The target was a four helix bundle protein from Bacteroidota. Its binding site lay on helices and an intervening loop, a largely polar surface with many charged side chains, and the binder was an antibody Fv. All structures were computed, and every gain or loss of binding described here was a prediction rather than a measurement.

Target sequence: MHNFRELKIWQRGIETVIDTYKLLEQLPDSEKYGLTSQMKRCAISIPSNIAEGSGRNSDKDFAHFLDISIGSANELETQLIIAEKSKFITDTESEKLIAEINELQK

Starting Fv: VH: QVQLVQSGAEVKKPGSSVKVSCKTSGGSFSNSFFNWVRQAPGQGPEWMGRVSPRRGRINYAQKFQGRITITADKSTSTAYMELSSLTSEDTAIYYCARIDPKSPFDSFDYWGQGTLVTVSS VL: QSVLTQPPSASGTPGQRVTISCSGSSSNIGSFKVNWYQHLPGTAPKLLMSSNDKRPSGVPARFSGSKSGTSASLAISGLRSEDEADYYCASRDRDRNYLVFGGGTKLTVL

Antibody residues carry the prefix H: (heavy chain) or L: (light chain) and are numbered sequentially along each chain; target residues have no prefix. The site comprised D19, K22, L23, E25 and Q26 on one helix, and much of the stretch from E84 to E100. Each design was built on the best one so far, the incumbent, and compared with it.

The first design, H:R55K + H:P104I, changed a CDR-H2 arginine lying against E95 and a CDR-H3 proline resting on K22. Predicted affinity was higher, and it became the incumbent. The lysine stayed against E95, while the isoleucine reached D19 and L23 as well as K22. That broader nonpolar contact may have outweighed the loss of backbone hydrogen bonds to K96, although the mutations were not tested apart.

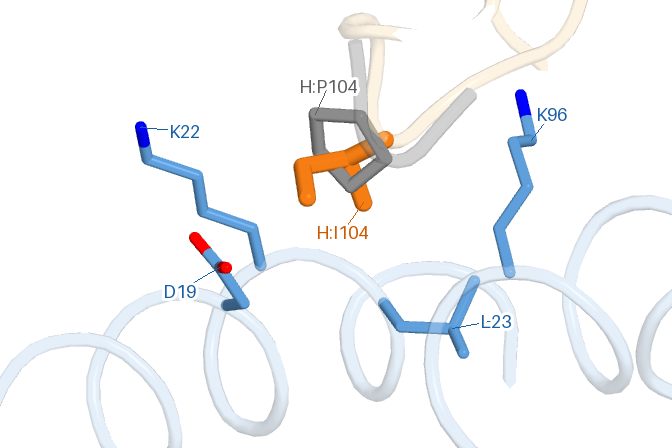
H:P104I beside D19, K22, L23 and K96, with the old side chain in gray, the new one in orange and target residues in blue. Here and below, any dashes link polar atoms that lie close in one sampled model; only those that persist from model to model count as bonds in the text.

H:S103G + H:D106G removed two CDR-H3 side chains. H:S103 had made a backbone hydrogen bond to K96, and H:D106 had bonded to T90 and T92 and formed a salt bridge with K96. Predicted affinity was far lower, and the variant could not be placed reliably on the target. Losing the carboxylate and loosening the loop with glycines were both plausible causes.

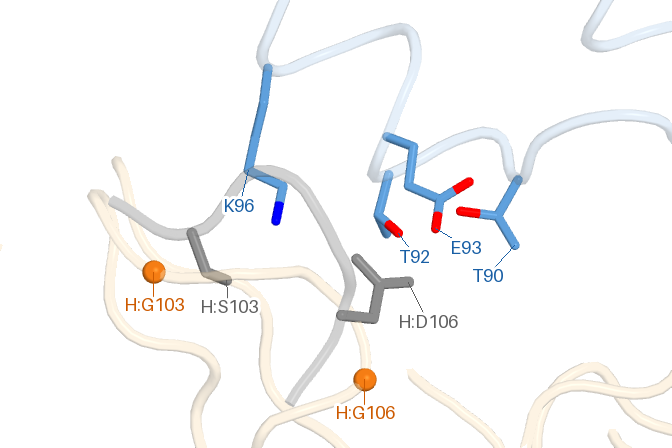
H:S103G + H:D106G laid onto the incumbent's pose, near T90, T92, E93 and K96.

H:S103K + L:Y98E altered the same serine along with a CDR-L3 tyrosine that rested on T90. The pair was predicted to stabilize the complex and was carried forward. H:K103 kept the backbone bond to K96, whereas L:E98 had no persistent partner. The benefit may have been indirect, since H:D100 regained its bond to K96, H:I104 reached L97, and H:D106 no longer crowded the like-charged E93.

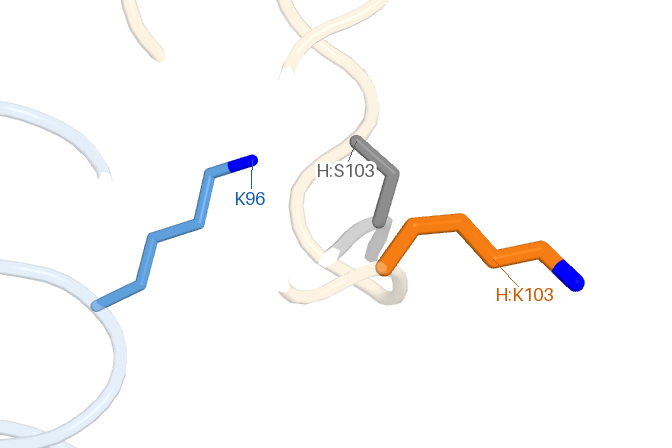
H:S103K next to K96.

In H:K103I + H:I104R, the mutations fell on that lysine and on the isoleucine then touching K22, L23 and L97. They were predicted to destabilize the complex severely, and no dependable binding geometry emerged. An arginine may have been ill suited to leucines and a nearby lysine, but the β-branched residue at H:103 could also have disturbed the loop.

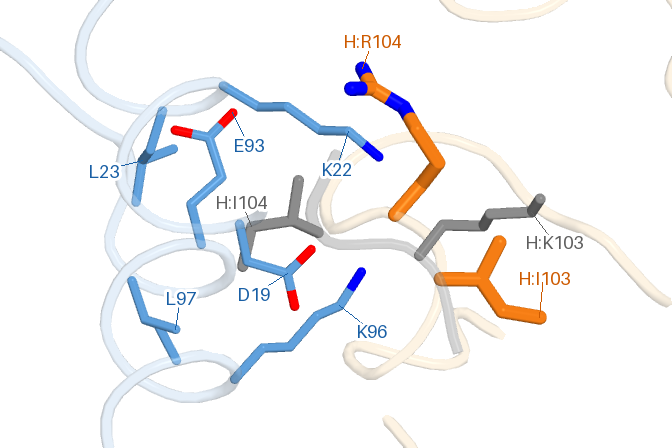
H:K103I + H:I104R superimposed on the incumbent's pose, with D19, K22, L23, E93, K96 and L97.

H:N59Q + L:S31D concerned two peripheral residues, which only grazed D91 and Q26, respectively. Predicted affinity fell. The replacements remained just as marginal, so the contacts did not explain the result.

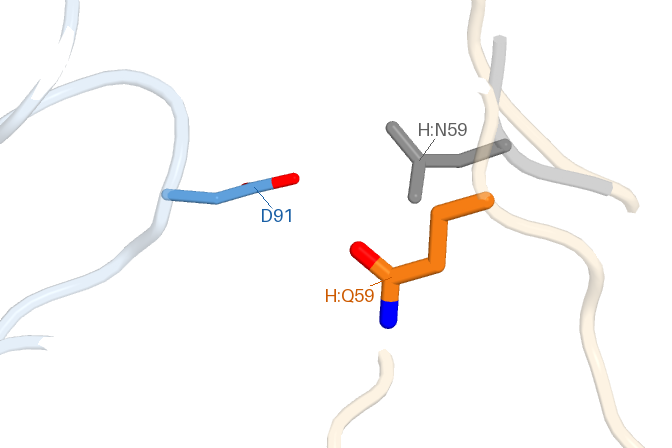
H:N59Q near D91.

H:R50L + L:R92N replaced two arginines that formed salt bridges with D91, the first also contacting T92 and the second T90. Predicted affinity was essentially unchanged, and the incumbent stayed. The bridges disappeared, but the threonine contacts survived and H:D106 regained a hydrogen bond to T90. These ion pairs apparently added little net stability, perhaps because burying charges costs hydration.

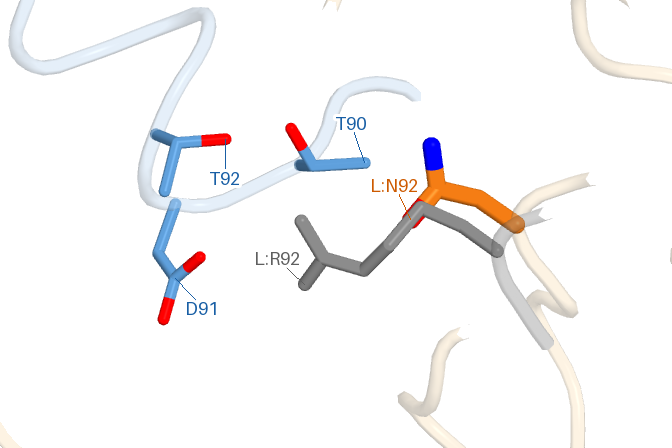
L:R92N with T90, D91 and T92.

H:P101Y + L:R92H paired a different change to that light-chain arginine with mutation of a CDR-H3 proline that had no lasting target contact. With higher predicted affinity, this design took over as incumbent. The tyrosine hydrogen-bonded to E95 and lay against E95, K96 and A99, while the histidine kept the T90 contact without the D91 bridge. The tyrosine was the likelier contributor, as its ring could cover the nonpolar parts of long charged side chains while offering a polar hydroxyl.

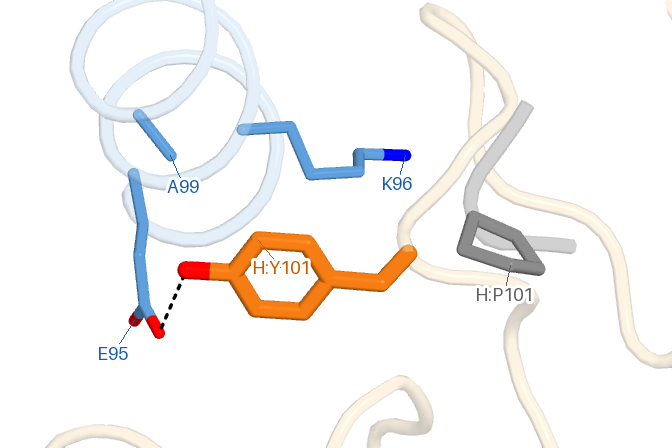
H:P101Y alongside E95, K96 and A99.

H:K55G + H:F105R exchanged the lysine against E95 and the phenylalanine covering K22 and L23. A large drop in affinity was predicted. The glycine made a backbone bond to E95, but H:S52 lost its own bond there. The arginine left K22 and L23 for T92, E93 and K96, suggesting that a hydrophobic contact had been traded for an awkward approach to the like-charged K96.

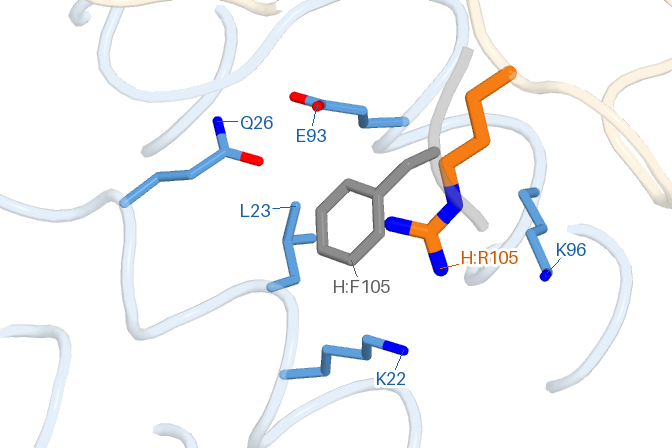
H:F105R among K22, L23, Q26, E93 and K96.

H:F105H + H:D106E changed the same phenylalanine and the aspartate bonded to T92 and K96. This combination was predicted to destabilize the complex. The histidine made a backbone bond to K96 but abandoned K22 and L23. The longer glutamate bonded to T90, T92 and the E93 backbone, yet lost the K96 salt bridge and sat near the charge of E93. New hydrogen bonds apparently could not repay these losses.

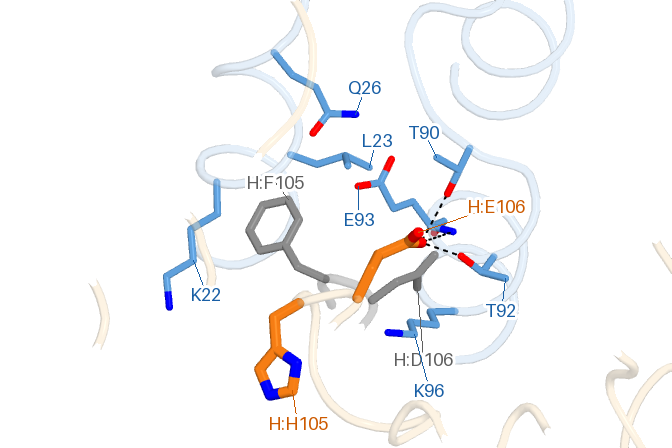
H:F105H + H:D106E with K22, L23, Q26, T90, T92, E93 and K96.

H:R57Y + L:H92F put aromatic rings in place of the CDR-H2 arginine bridging E84 and D91 and the histidine on T90. Predicted affinity was much lower. The phenylalanine still met T90, whereas the tyrosine lay against E95 with no replacement for the salt bridges, making their loss the more probable cause.

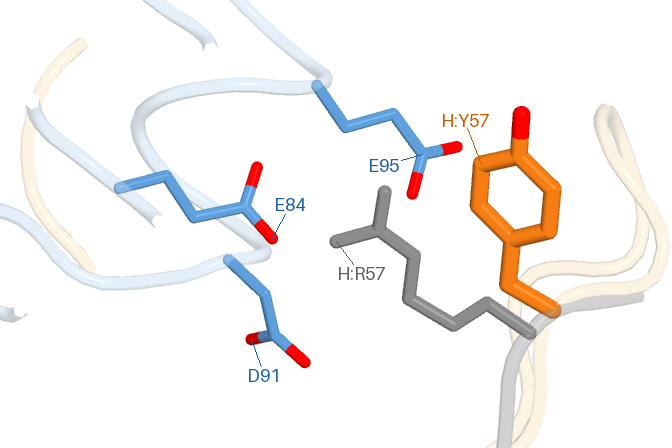
H:R57Y with E84, D91 and E95.

H:S52R + L:H92Q altered the CDR-H2 serine hydrogen-bonded to E95, again with the histidine on T90. The complex was predicted to be greatly destabilized. The glutamine preserved the T90 contact, and both H:R52 and H:R57 formed salt bridges with E95. However, H:K55 lost contact with E95 and H:Y101 lost its hydrogen bond, suggesting that the bulky arginine disrupted an already well-fitted site.

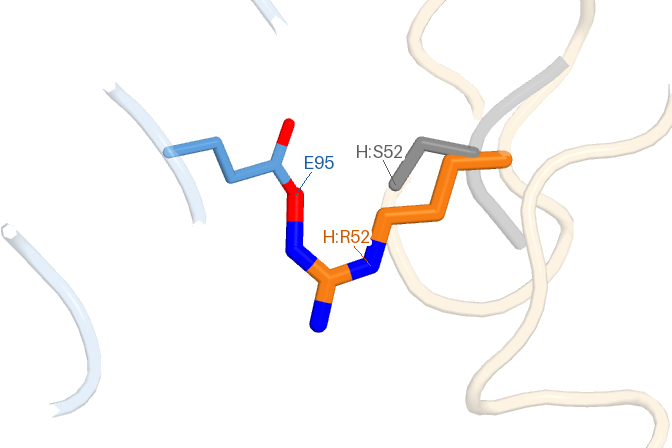
H:S52R beside E95.

H:F33Q + H:R50K changed the CDR-H1 phenylalanine spanning T92, E95 and K96, and the arginine contacting D91 and T92. Predicted affinity fell steeply. Both new residues hydrogen-bonded to T92, and the lysine kept the D91 bridge, but the glutamine reached neither E95 nor K96. Since an earlier design had tolerated leucine at H:50, loss of the ring seemed the better explanation.

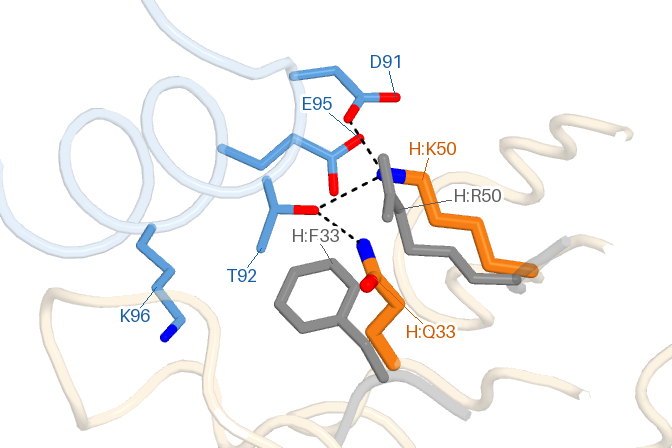
H:F33Q + H:R50K with D91, T92, E95 and K96.

H:I104D + L:R94Q replaced the isoleucine, now against D19 and backbone-bonded to K96, and a CDR-L3 arginine that touched K87 and bonded to its backbone. The result was a lower predicted affinity. The glutamine reproduced the K87 interactions, but the aspartate lost the K96 bond and brought negative charge close to D19, while H:F105 slipped off K22. Repulsion from D19 probably contributed.

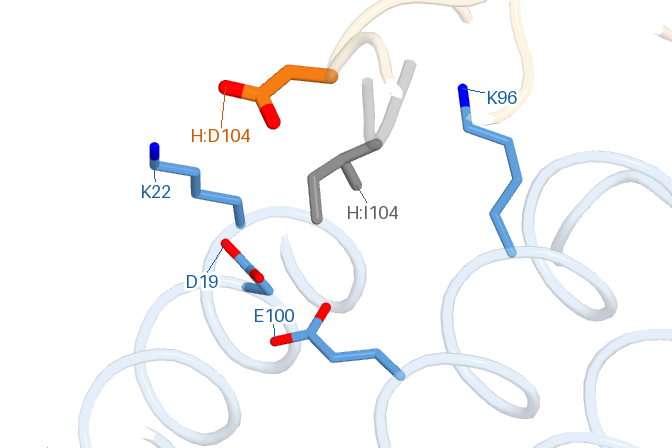
H:I104D among D19, K22, K96 and E100.

H:S52V + H:R57D combined mutations of the serine bonded to E95 and the arginine paired with E84 and D91. Strong destabilization was predicted. Valine touched E95 but had no hydroxyl to offer it, and the aspartate found no stable partner. Reversing the charge beside acidic residues was probably costly, and a new bridge from H:R54 to E95 did not rescue the design.

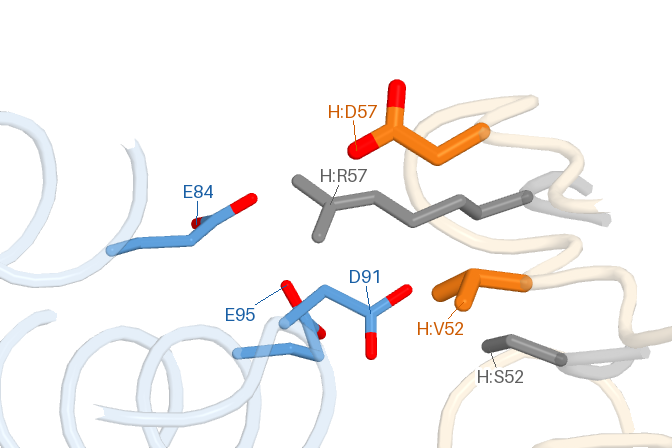
H:S52V + H:R57D with E84, D91 and E95.

H:F33R + H:K103Q changed the ring over T92, E95 and K96 and the lysine whose backbone bonded to K96. Predicted affinity was far below the incumbent's. The arginine formed a salt bridge with E95 but left K96, the glutamine only brushed K96, and H:Y101 lost both its E95 hydrogen bond and its K96 contact. As with glutamine at H:33, a polar side chain seemed a poor substitute for the ring.

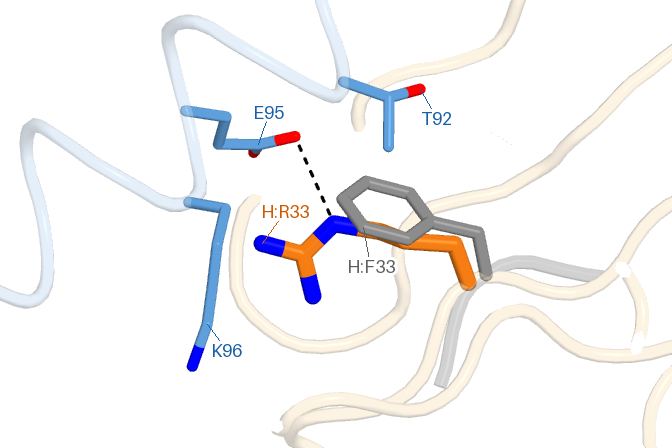
H:F33R next to T92, E95 and K96.

The best design overall was therefore the seventh, carrying H:R55K + H:P101Y + H:S103K + H:P104I + L:R92H + L:Y98E. Its predicted affinity was far higher than that of the starting Fv, and its interface was modelled with confidence.

Final Fv: VH: QVQLVQSGAEVKKPGSSVKVSCKTSGGSFSNSFFNWVRQAPGQGPEWMGRVSPRKGRINYAQKFQGRITITADKSTSTAYMELSSLTSEDTAIYYCARIDYKKIFDSFDYWGQGTLVTVSS VL: QSVLTQPPSASGTPGQRVTISCSGSSSNIGSFKVNWYQHLPGTAPKLLMSSNDKRPSGVPARFSGSKSGTSASLAISGLRSEDEADYYCASHDRDRNELVFGGGTKLTVL

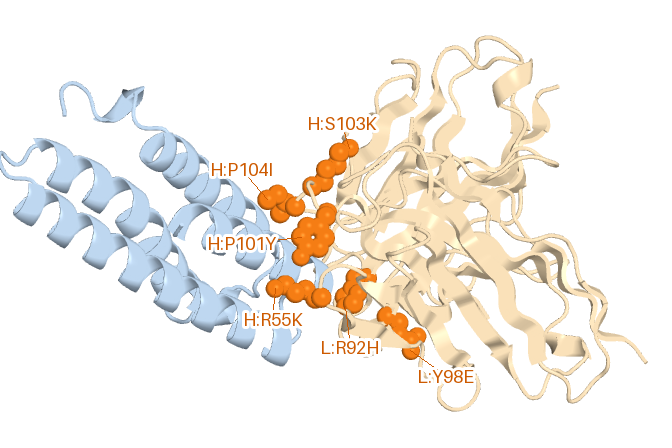
The final complex, with the target in pale blue, the Fv in pale orange and side chains that differ from the start as orange spheres.

Because mutations always came in pairs, the preferences of individual positions remained inferences. The predictions favored an interface carried mainly by the heavy chain, with aromatic rings at H:33 and H:101 covering the helix from T92 to A99, and hydrophobic residues at H:104 and H:105 facing D19, K22 and L23. Around these they favored well-placed polar groups: arginine at H:57 for E84 and D91, a small hydroxyl at H:52 for E95, and a short aspartate at H:106 for T92 and K96, with the CDR-H3 backbone also bonding to K96. The salt bridges from H:50 and L:92 to D91 appeared dispensable. The predictions argued against acidic residues facing D19 or the E84 and D91 pair, polar replacements for the phenylalanines, extra glycines in CDR-H3, and arginines crowded around E95, where new salt bridges came at the expense of existing contacts.